# Nanobody changes against a PemK/MazF family toxin

The target is a type II toxin-antitoxin system PemK/MazF family toxin from Thermoplasmata.

Target sequence: MIIENLQIWSADVWFEEGTQSKPRPVIVVDSVSYSILQLTSKTEREGYVIKDWEKAGLRKPSVIRTDRLVILRESDFKDYVGTLTERDVEGFLTYLRSNPPYH

Starting nanobody, numbered sequentially along the chain: QVQLVESGGGSAQPGGSLRLSCAVSGSVGSIVIAGWFRQAPGKQRELVARINSAGNSTNYADSVKGRFTISRDNGWNTVYLQSNSLKPEDSAVYYCNVEAFRPGTVLVGDYWGQGTQVTVSS

Computed backbone of the complex, before any changes:
């Protein structure tokens, strides 16, 4: 299984909310450490609104949540979904420059 | 500390070729986009070619399409520009550029090399 930067995968995400895990779309930020950001179809959420979500393999309009970087294990990745289009890569980078995540 | 070092520049005859290399070192993080820009005397710096880590898609300035090819090695340790069918108007300082997520973050780093001169005889 080959996981690369800026790929979108369905993955189990484990974090502070508890032990419950549901597969959800994530985008890979660093394929060496398995660092990811979550996607949500709740388009009112703050984050980068994906323009070409269908071409990226998503079933719904989706937002990349940029407020929380999560490190997964390789085994948490389930299915490849797709990858961002070029204009969404550019838009995503532009968004991050204008809205750097802080704690 | 991140460092980009260009090499492979020099003099060429019209119709000749040069292969530019950009060695990427240091804690650059996760490279998203790499590119080559050029600046001739009296002109603004212009994009020549870029390669995107998402699907390895490439884009070229119209003036170099079909003559130049951007590529990279598997680890993004080196980014290349194969410059064929060179013309006098290709004479410029060529700069390597990388945009990356800084290690352990989604903060965007924007890194530039010092440039390498390409001179094509008229």
């Amino acid at each position: 299984m080959i996981i690369e930067n800026l790929q979108i995968w369905s993955a189990d995400v484990w974090f502070e909310e508890g032990t419950q895990s549901k597969p959800r779309p994530v985008i890979v930020v660093d394929s060496v450490s398995y660092s990811i950001l979550q996607l949500t179809s709740k388009t009112e959420r703050e984050g980068y609104v994906i323009k070409d979500w269908e071409k990226a393999g998503l079933r719904k309009p989706s937002v990349i949540r940029t407020d929380r970087l999560v490190i997964l294990r390789e085994s948490d990745f389930k299915d490849y979904v797709g990858t961002l289009t070029e204009r969404d890569v550019e838009g995503f980078l532009t968004y991050l420059r204008s809205n750097p995540p802080y704690h | 500390q991140v460092q980009l070092v260009e090499s492979g520049g020099g003099s060429a005859q019209p119709g000749g070729s040069l292969r530019l290399s950009c060695a990427v070192s240091g804690s650059v993080g996760s490279i998203v986009i790499a590119g080559w820009f050029r600046q001739a005397p009296g002109k603004q710096r212009e994009l020549v070619a870029r390669i995107n880590s998402a699907g390895n898609s490439t884009n070229y300035a119209d003036s170099v399409k079909g003559r130049f090819t951007i590529s990279r090695d598997n680890g993004w340790n080196t980014v290349y520009l194969q410059s064929n069918s060179l013309k006098p108007e290709d004479s410029a300082v060529y700069y390597c550029n990388v945009e990356a997520f800084r290690p352990g973050t989604v903060l965007v780093g924007d890194y530039w090399g010092q440039g390498t001169q390409v001179t094509v005889s008229s």

All structures and binding outcomes here are computer predictions, not measurements.

## p.Ser30Asn

Does p.Ser30Asn cost any predicted binding? Yes, the mutant falls behind the starting design.

In the binder's CDR1, Ser30 hydrogen-bonds to the target's Asp30 and Val29 backbone. Asparagine still touches Asp30 but makes neither bond, so the short hydroxyl probably fits this spot better than a longer amide.

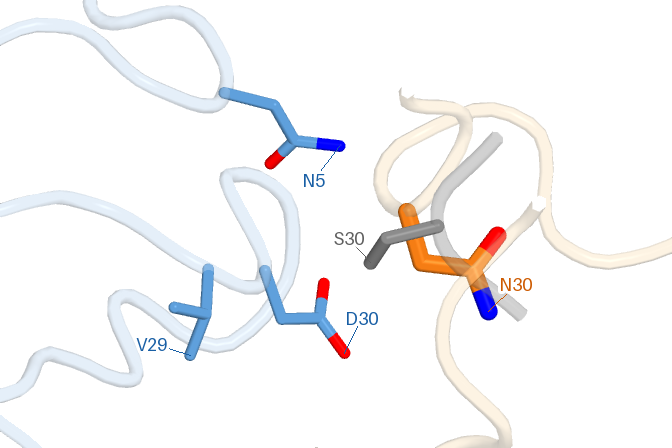
The p.Ser30Asn site near target Asn5, Val29 and Asp30, with the old side chain gray, the new one orange and the target's residues blue. These views use one predicted model apiece and draw its polar contacts as dashes; the description keeps to bonds found in a majority of the models.

## p.Val108Thr

Should we expect p.Val108Thr to boost binding? No, expect a steep decline.

Val108, in CDR3, rests against Leu93, Leu96 and Arg97 on a target helix. Threonine has a similar shape but replaces a methyl with a hydroxyl, which likely suits the leucines poorly. The mutant cannot be placed reliably, so its contacts are unknown.

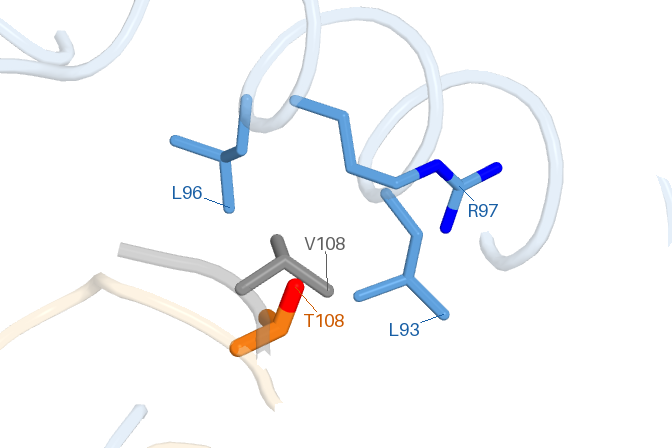
The p.Val108Thr site with target Leu93, Leu96 and Arg97.

## p.Phe101Arg

What is the predicted verdict on p.Phe101Arg? Unfavorable: much weaker binding.

The CDR3 ring of Phe101 nestles among the target's Leu6, Val29, Phe92, Leu93 and Leu96. With arginine, no dependable binding arrangement emerges. Burying a charge in such an oily patch is a plausible cause.

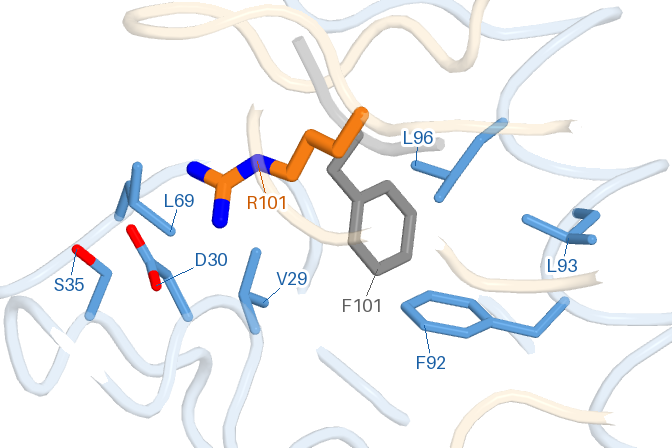
The p.Phe101Arg mutant overlaid on the earlier pose, near target Val29, Phe92, Leu93 and Leu96.

## p.Thr105Tyr

Does p.Thr105Tyr strengthen the binder's modelled hold on the target? No, it gets far weaker.

Thr105 in CDR3 only grazes the target's Val29 and Leu69, and the mutant's position is uncertain. Such light contact does not explain the drop, though a bulky ring might disturb the loop.

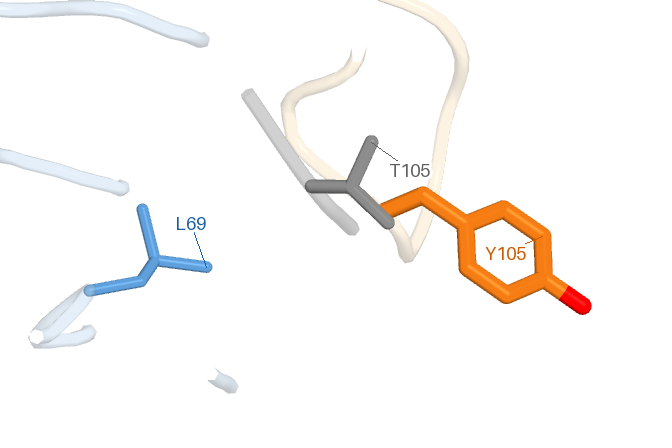
The p.Thr105Tyr site with target Leu69.

## p.Gly55Gln

Is predicted binding lost with p.Gly55Gln? No, it is gained.

Gly55, in CDR2, has no side chain and scarcely reaches the target's Thr83. Glutamine lies against that threonine, apparently filling unused space. This mutant becomes the running best.

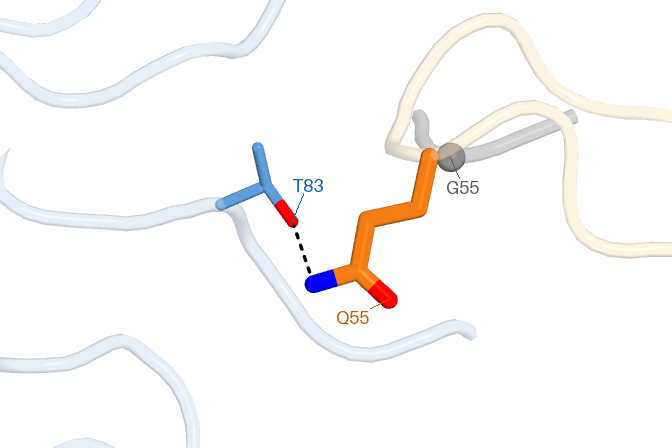
The p.Gly55Gln site with target Thr83.

## p.Ile31Asn

Does p.Ile31Asn compromise predicted recognition of the target? Yes, severely.

Ile31 in CDR1 merely brushes the target's Asn5, yet the asparagine mutant has no trustworthy placement. The contacts do not account for this. Perhaps the nonpolar side chain supports the binder's own loop.

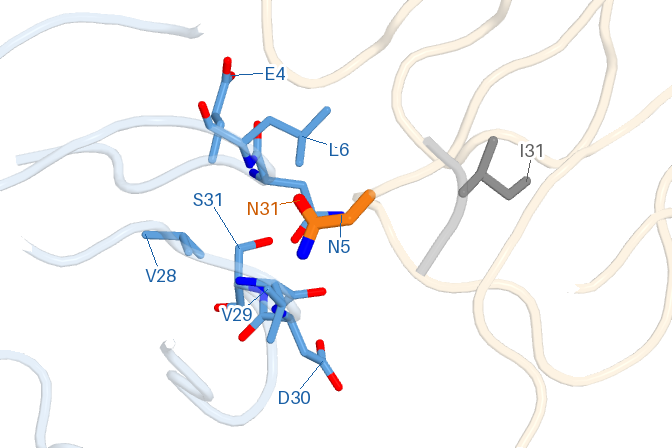
The p.Ile31Asn mutant overlaid on the earlier pose, near target Asn5, Leu6, Val29 and Asp30.

## p.Gln55Tyr

Does p.Gln55Tyr cost anything in modelled binding? Yes, binding drops, and Gln55 stays.

Where glutamine touches the target's Thr83, tyrosine spreads across Thr83, Leu84 and Thr85 and hydrogen-bonds to the Thr83 and Leu84 backbones. However, binder Ile33 loses contact with target Val89. The ring may gain its local contacts by shifting the fit elsewhere.

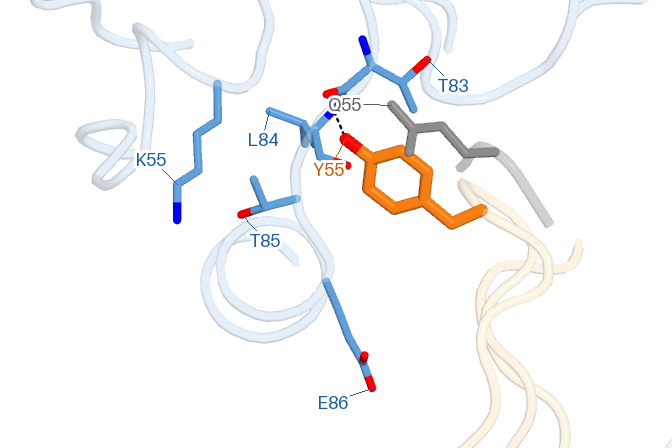
The p.Gln55Tyr site with target Thr83, Leu84, Thr85 and Glu86.

## p.Ile31Ser and p.Gly104Gln

Should we expect p.Ile31Ser with p.Gly104Gln to boost binding? No, expect a large decline.

Binder Ile31 and CDR3's Gly104 have only glancing contact with target Asn5 and Leu69, respectively, and the mutant cannot be positioned with confidence. Another polar residue at 31 echoes the asparagine result, but losing glycine's flexibility could also matter.

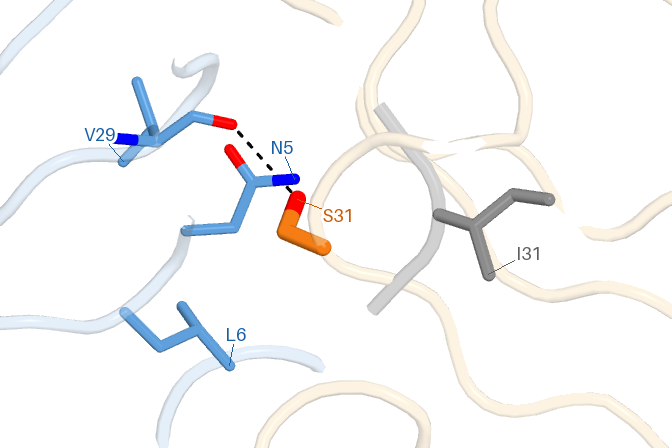
The p.Ile31Ser site with target Asn5, Leu6 and Val29.

## p.Ser53Gln and p.Val106Ile

What is the verdict on p.Ser53Gln with p.Val106Ile? Favorable: stronger predicted binding.

In CDR2, Ser53 hardly meets the target's Asn5 and Leu6, whereas glutamine settles against Leu6. In CDR3, isoleucine keeps valine's contacts with target Val29, Leu37, Leu96 and Pro101 and also reaches Thr66. Binder Asn52 now touches target Glu86 and binder Leu107 touches target Pro101, while binder Ala54 leaves Leu6.

Both larger side chains may fill gaps, though neither can be credited alone. The pair joins Gln55 in the running best.

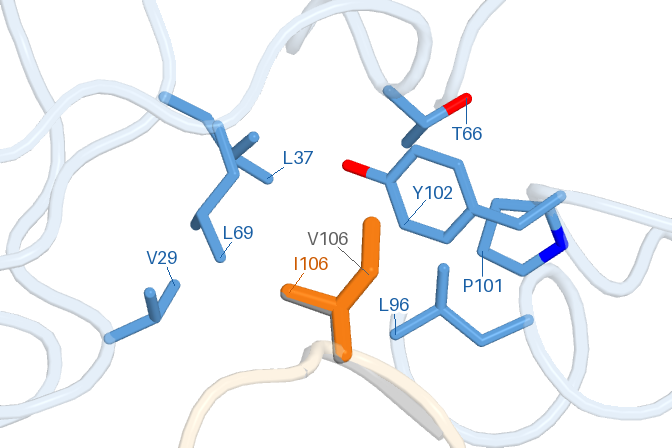
The p.Val106Ile site with target Val29, Leu37, Thr66, Leu96 and Pro101.

## p.Ile106Val and p.Val108Leu

Does p.Ile106Val with p.Val108Leu strengthen the predicted hold? No, it weakens greatly.

Back at valine, binder position 106 loses the target's Thr66 and Leu96, while Leu108 keeps Val108's partners, Leu93, Leu96 and Arg97. Binder Gly104 gains a backbone hydrogen bond to target Asp30, but binder Glu99 and Phe101 lose target Leu93 and Leu6, respectively. Together, the changes seem to unseat CDR3.

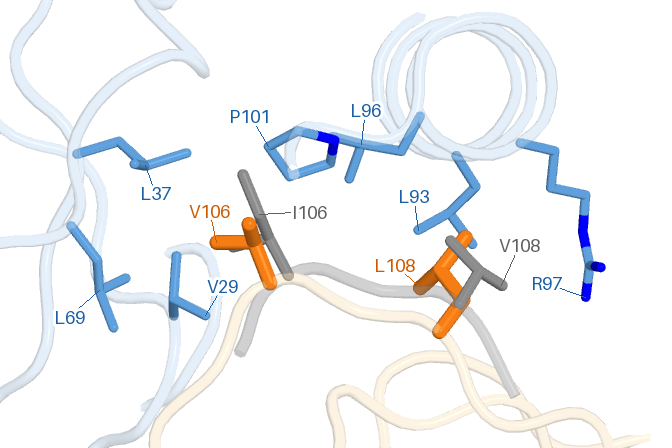
The p.Ile106Val and p.Val108Leu sites with target Val29, Leu37, Leu93, Leu96, Arg97 and Pro101.

## p.Gln53Asn and p.Thr105Val

Is modelled binding lost with p.Gln53Asn and p.Thr105Val? Yes, it declines sharply.

In the running best, Gln53 leans on the target's Leu6 and Thr105 skims its Leu69. The mutant yields no reliable complex. Asparagine may be too short, or the loop may need threonine's hydroxyl, which tyrosine also displaced; the effects cannot be separated.

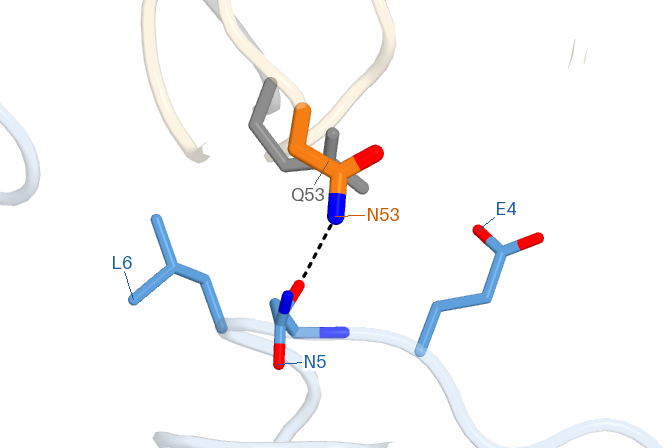
The p.Gln53Asn site with target Glu4, Asn5 and Leu6.

## p.Ser57Thr and p.Ile106Val

Does p.Ser57Thr with p.Ile106Val compromise recognition? Yes, it is predicted to suffer.

At CDR2 position 57, threonine touches the target's Glu86 as serine does. Val106 loses target Thr66, and binder Leu107 loses target Pro101, although the Gly104 bond to target Asp30 reappears. Looser CDR3 packing is a reasonable suspect, but threonine may contribute.

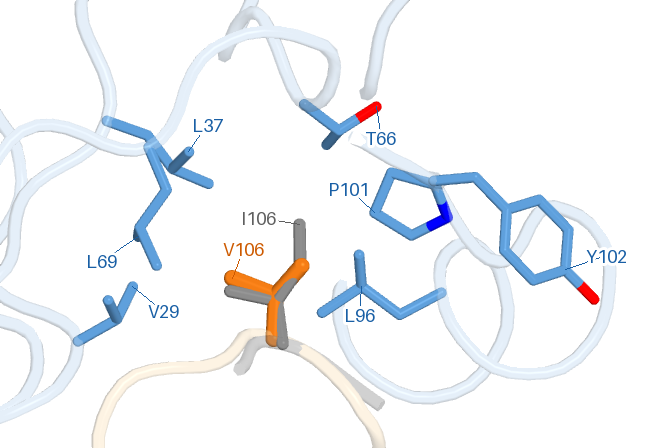
The p.Ile106Val site with target Val29, Leu37, Thr66, Leu96 and Pro101.

## p.Glu99Asp and p.Ile106Val

Do p.Glu99Asp and p.Ile106Val cost any binding? Yes, the prediction is weaker.

Glu99 in CDR3 forms a salt bridge with the target's Arg97 and touches Leu93. The shorter aspartate keeps only the bridge. Target Thr66 and Pro101 again lose binder residues 106 and 107, respectively, while Gly104 bonds to target Asp30. Every return to Val106 has fared worse, which points toward isoleucine, though another change always accompanies it.

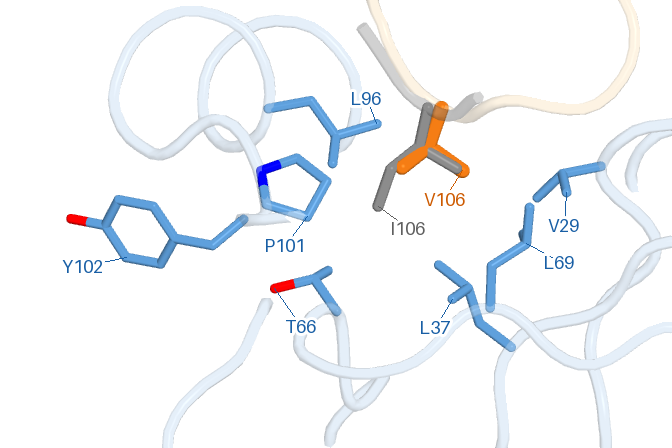
The p.Ile106Val site among target Val29, Leu37, Thr66, Leu96 and Pro101.

## p.Glu99Leu and p.Phe101Tyr

Should we expect p.Glu99Leu with p.Phe101Tyr to boost binding? No, expect a major decline.

Leucine cannot replace binder Glu99's salt bridge to target Arg97, and tyrosine adds a hydroxyl to the ring that sits among the target's Leu6, Val29, Phe92, Leu93 and Leu96. Either could be responsible, and the mutant's placement is too uncertain to tell.

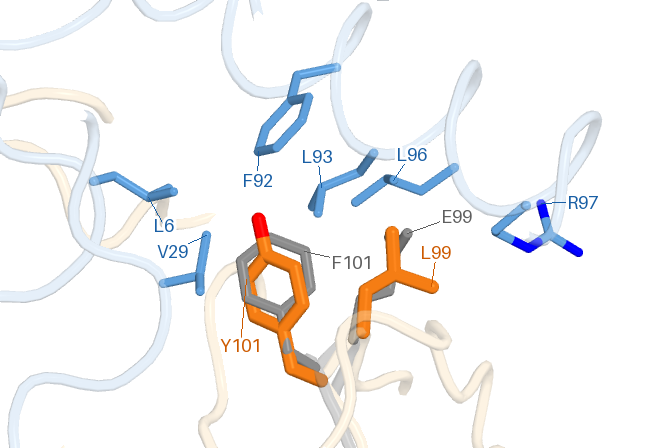
The p.Glu99Leu and p.Phe101Tyr sites with target Leu6, Val29, Phe92, Leu93, Leu96 and Arg97.

## p.Asn52Phe

What is the predicted verdict on p.Asn52Phe? Favorable: stronger binding.

Asn52 in CDR2 touches Glu86 and Val89 on the target helix. Phenylalanine keeps both and extends to Glu90, probably covering valine and the glutamates' carbon chains more fully. Binder Gln53 trades target Leu6 for a hydrogen bond to the Asn5 backbone, Ala54 regains Leu6, and Gln55 bonds to the target's Leu84 backbone. Phe52 enters the running best.

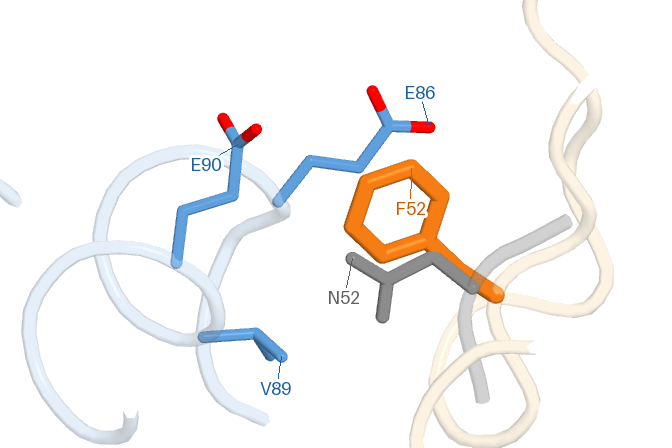
The p.Asn52Phe site with target Glu86, Val89 and Glu90.

## p.Ser30Asp and p.Glu99Arg

Does p.Ser30Asp with p.Glu99Arg strengthen the modelled hold? No, it becomes much weaker.

Binder Asp30 gives up serine's bond to the target's Val29 backbone and sits near the target's own Asp30. Binder Arg99 still touches target Leu93 but faces Arg97 with a like charge. Repulsion at either site could explain the decline. The CDR2 contacts just gained also vanish, and new ones from binder Gln55 to target Thr83 and binder Asp110 to target Arg97 do not compensate.

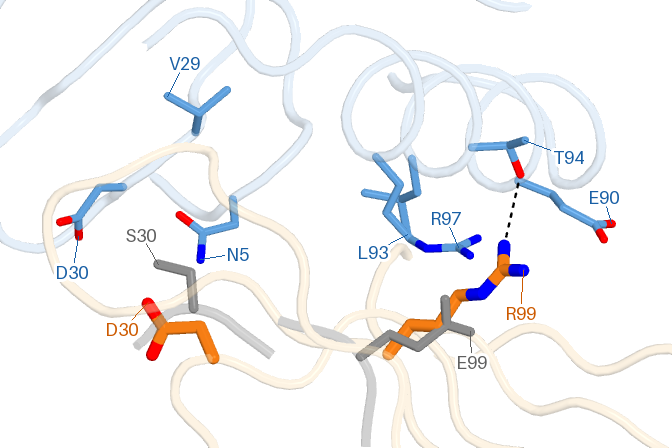
The p.Ser30Asp and p.Glu99Arg sites with target Val29, Asp30, Leu93 and Arg97.

## p.Arg50Tyr and p.Glu99Lys

Is predicted binding lost with p.Arg50Tyr and p.Glu99Lys? Yes, by a wide margin.

Arg50 in CDR2 forms a salt bridge with the target's Glu90, which tyrosine hardly reaches. Binder Lys99 retains target Leu93 but loses the bridge to Arg97. Binder Gln55 and Asn59 also lose contacts with target Glu86, while Gln53 settles against target Asn5. Removing both charge pairs likely drives the loss, in unknown shares.

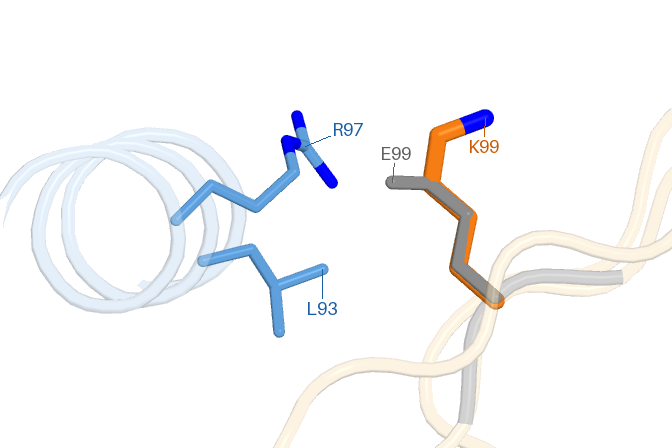
The p.Glu99Lys site with target Leu93 and Arg97.

## What this target wants from a binder

The best design overall carries p.Asn52Phe, p.Ser53Gln, p.Gly55Gln and p.Val106Ile. It is predicted to bind far better than the start, with a confidently modelled interface.

Its sequence: QVQLVESGGGSAQPGGSLRLSCAVSGSVGSIVIAGWFRQAPGKQRELVARIFQAQNSTNYADSVKGRFTISRDNGWNTVYLQSNSLKPEDSAVYYCNVEAFRPGTILVGDYWGQGTQVTVSS

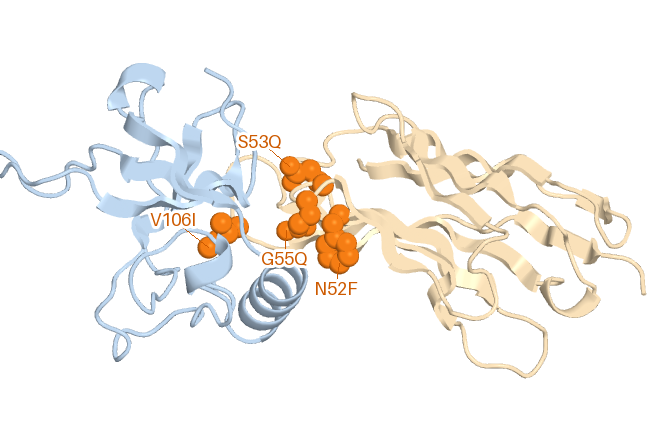
The final complex, with the target pale blue, the binder pale orange and side chains that differ from the start as orange spheres.

The predictions favor a nonpolar core. Binder Phe101, Ile106 and Val108, supported by Val32 and Ile33, cover the target patch around Leu6, Val29, Val89, Leu93 and Leu96. Shape appears to matter too, with isoleucine preferred at 106 and valine at 108, while Phe52 suits the helix around target Val89.

Around that core, they favor complementary charges: binder Arg50 opposite target Glu90, and binder Glu99 opposite target Arg97. Neutral polar side chains serve the rim, where binder Ser30, Gln53 and Gln55 bond to the target's backbone and Ser57 and Asn59 bond to its Glu86.

The predictions argue against polar or charged groups at binder positions 101 and 108, like charges facing target Asp30 or Arg97, and tyrosine at 55 despite its extra contacts. They also favor leaving binder Ile31 and Thr105 alone: both hardly touch the target, yet every mutant altering either is predicted to bind far worse.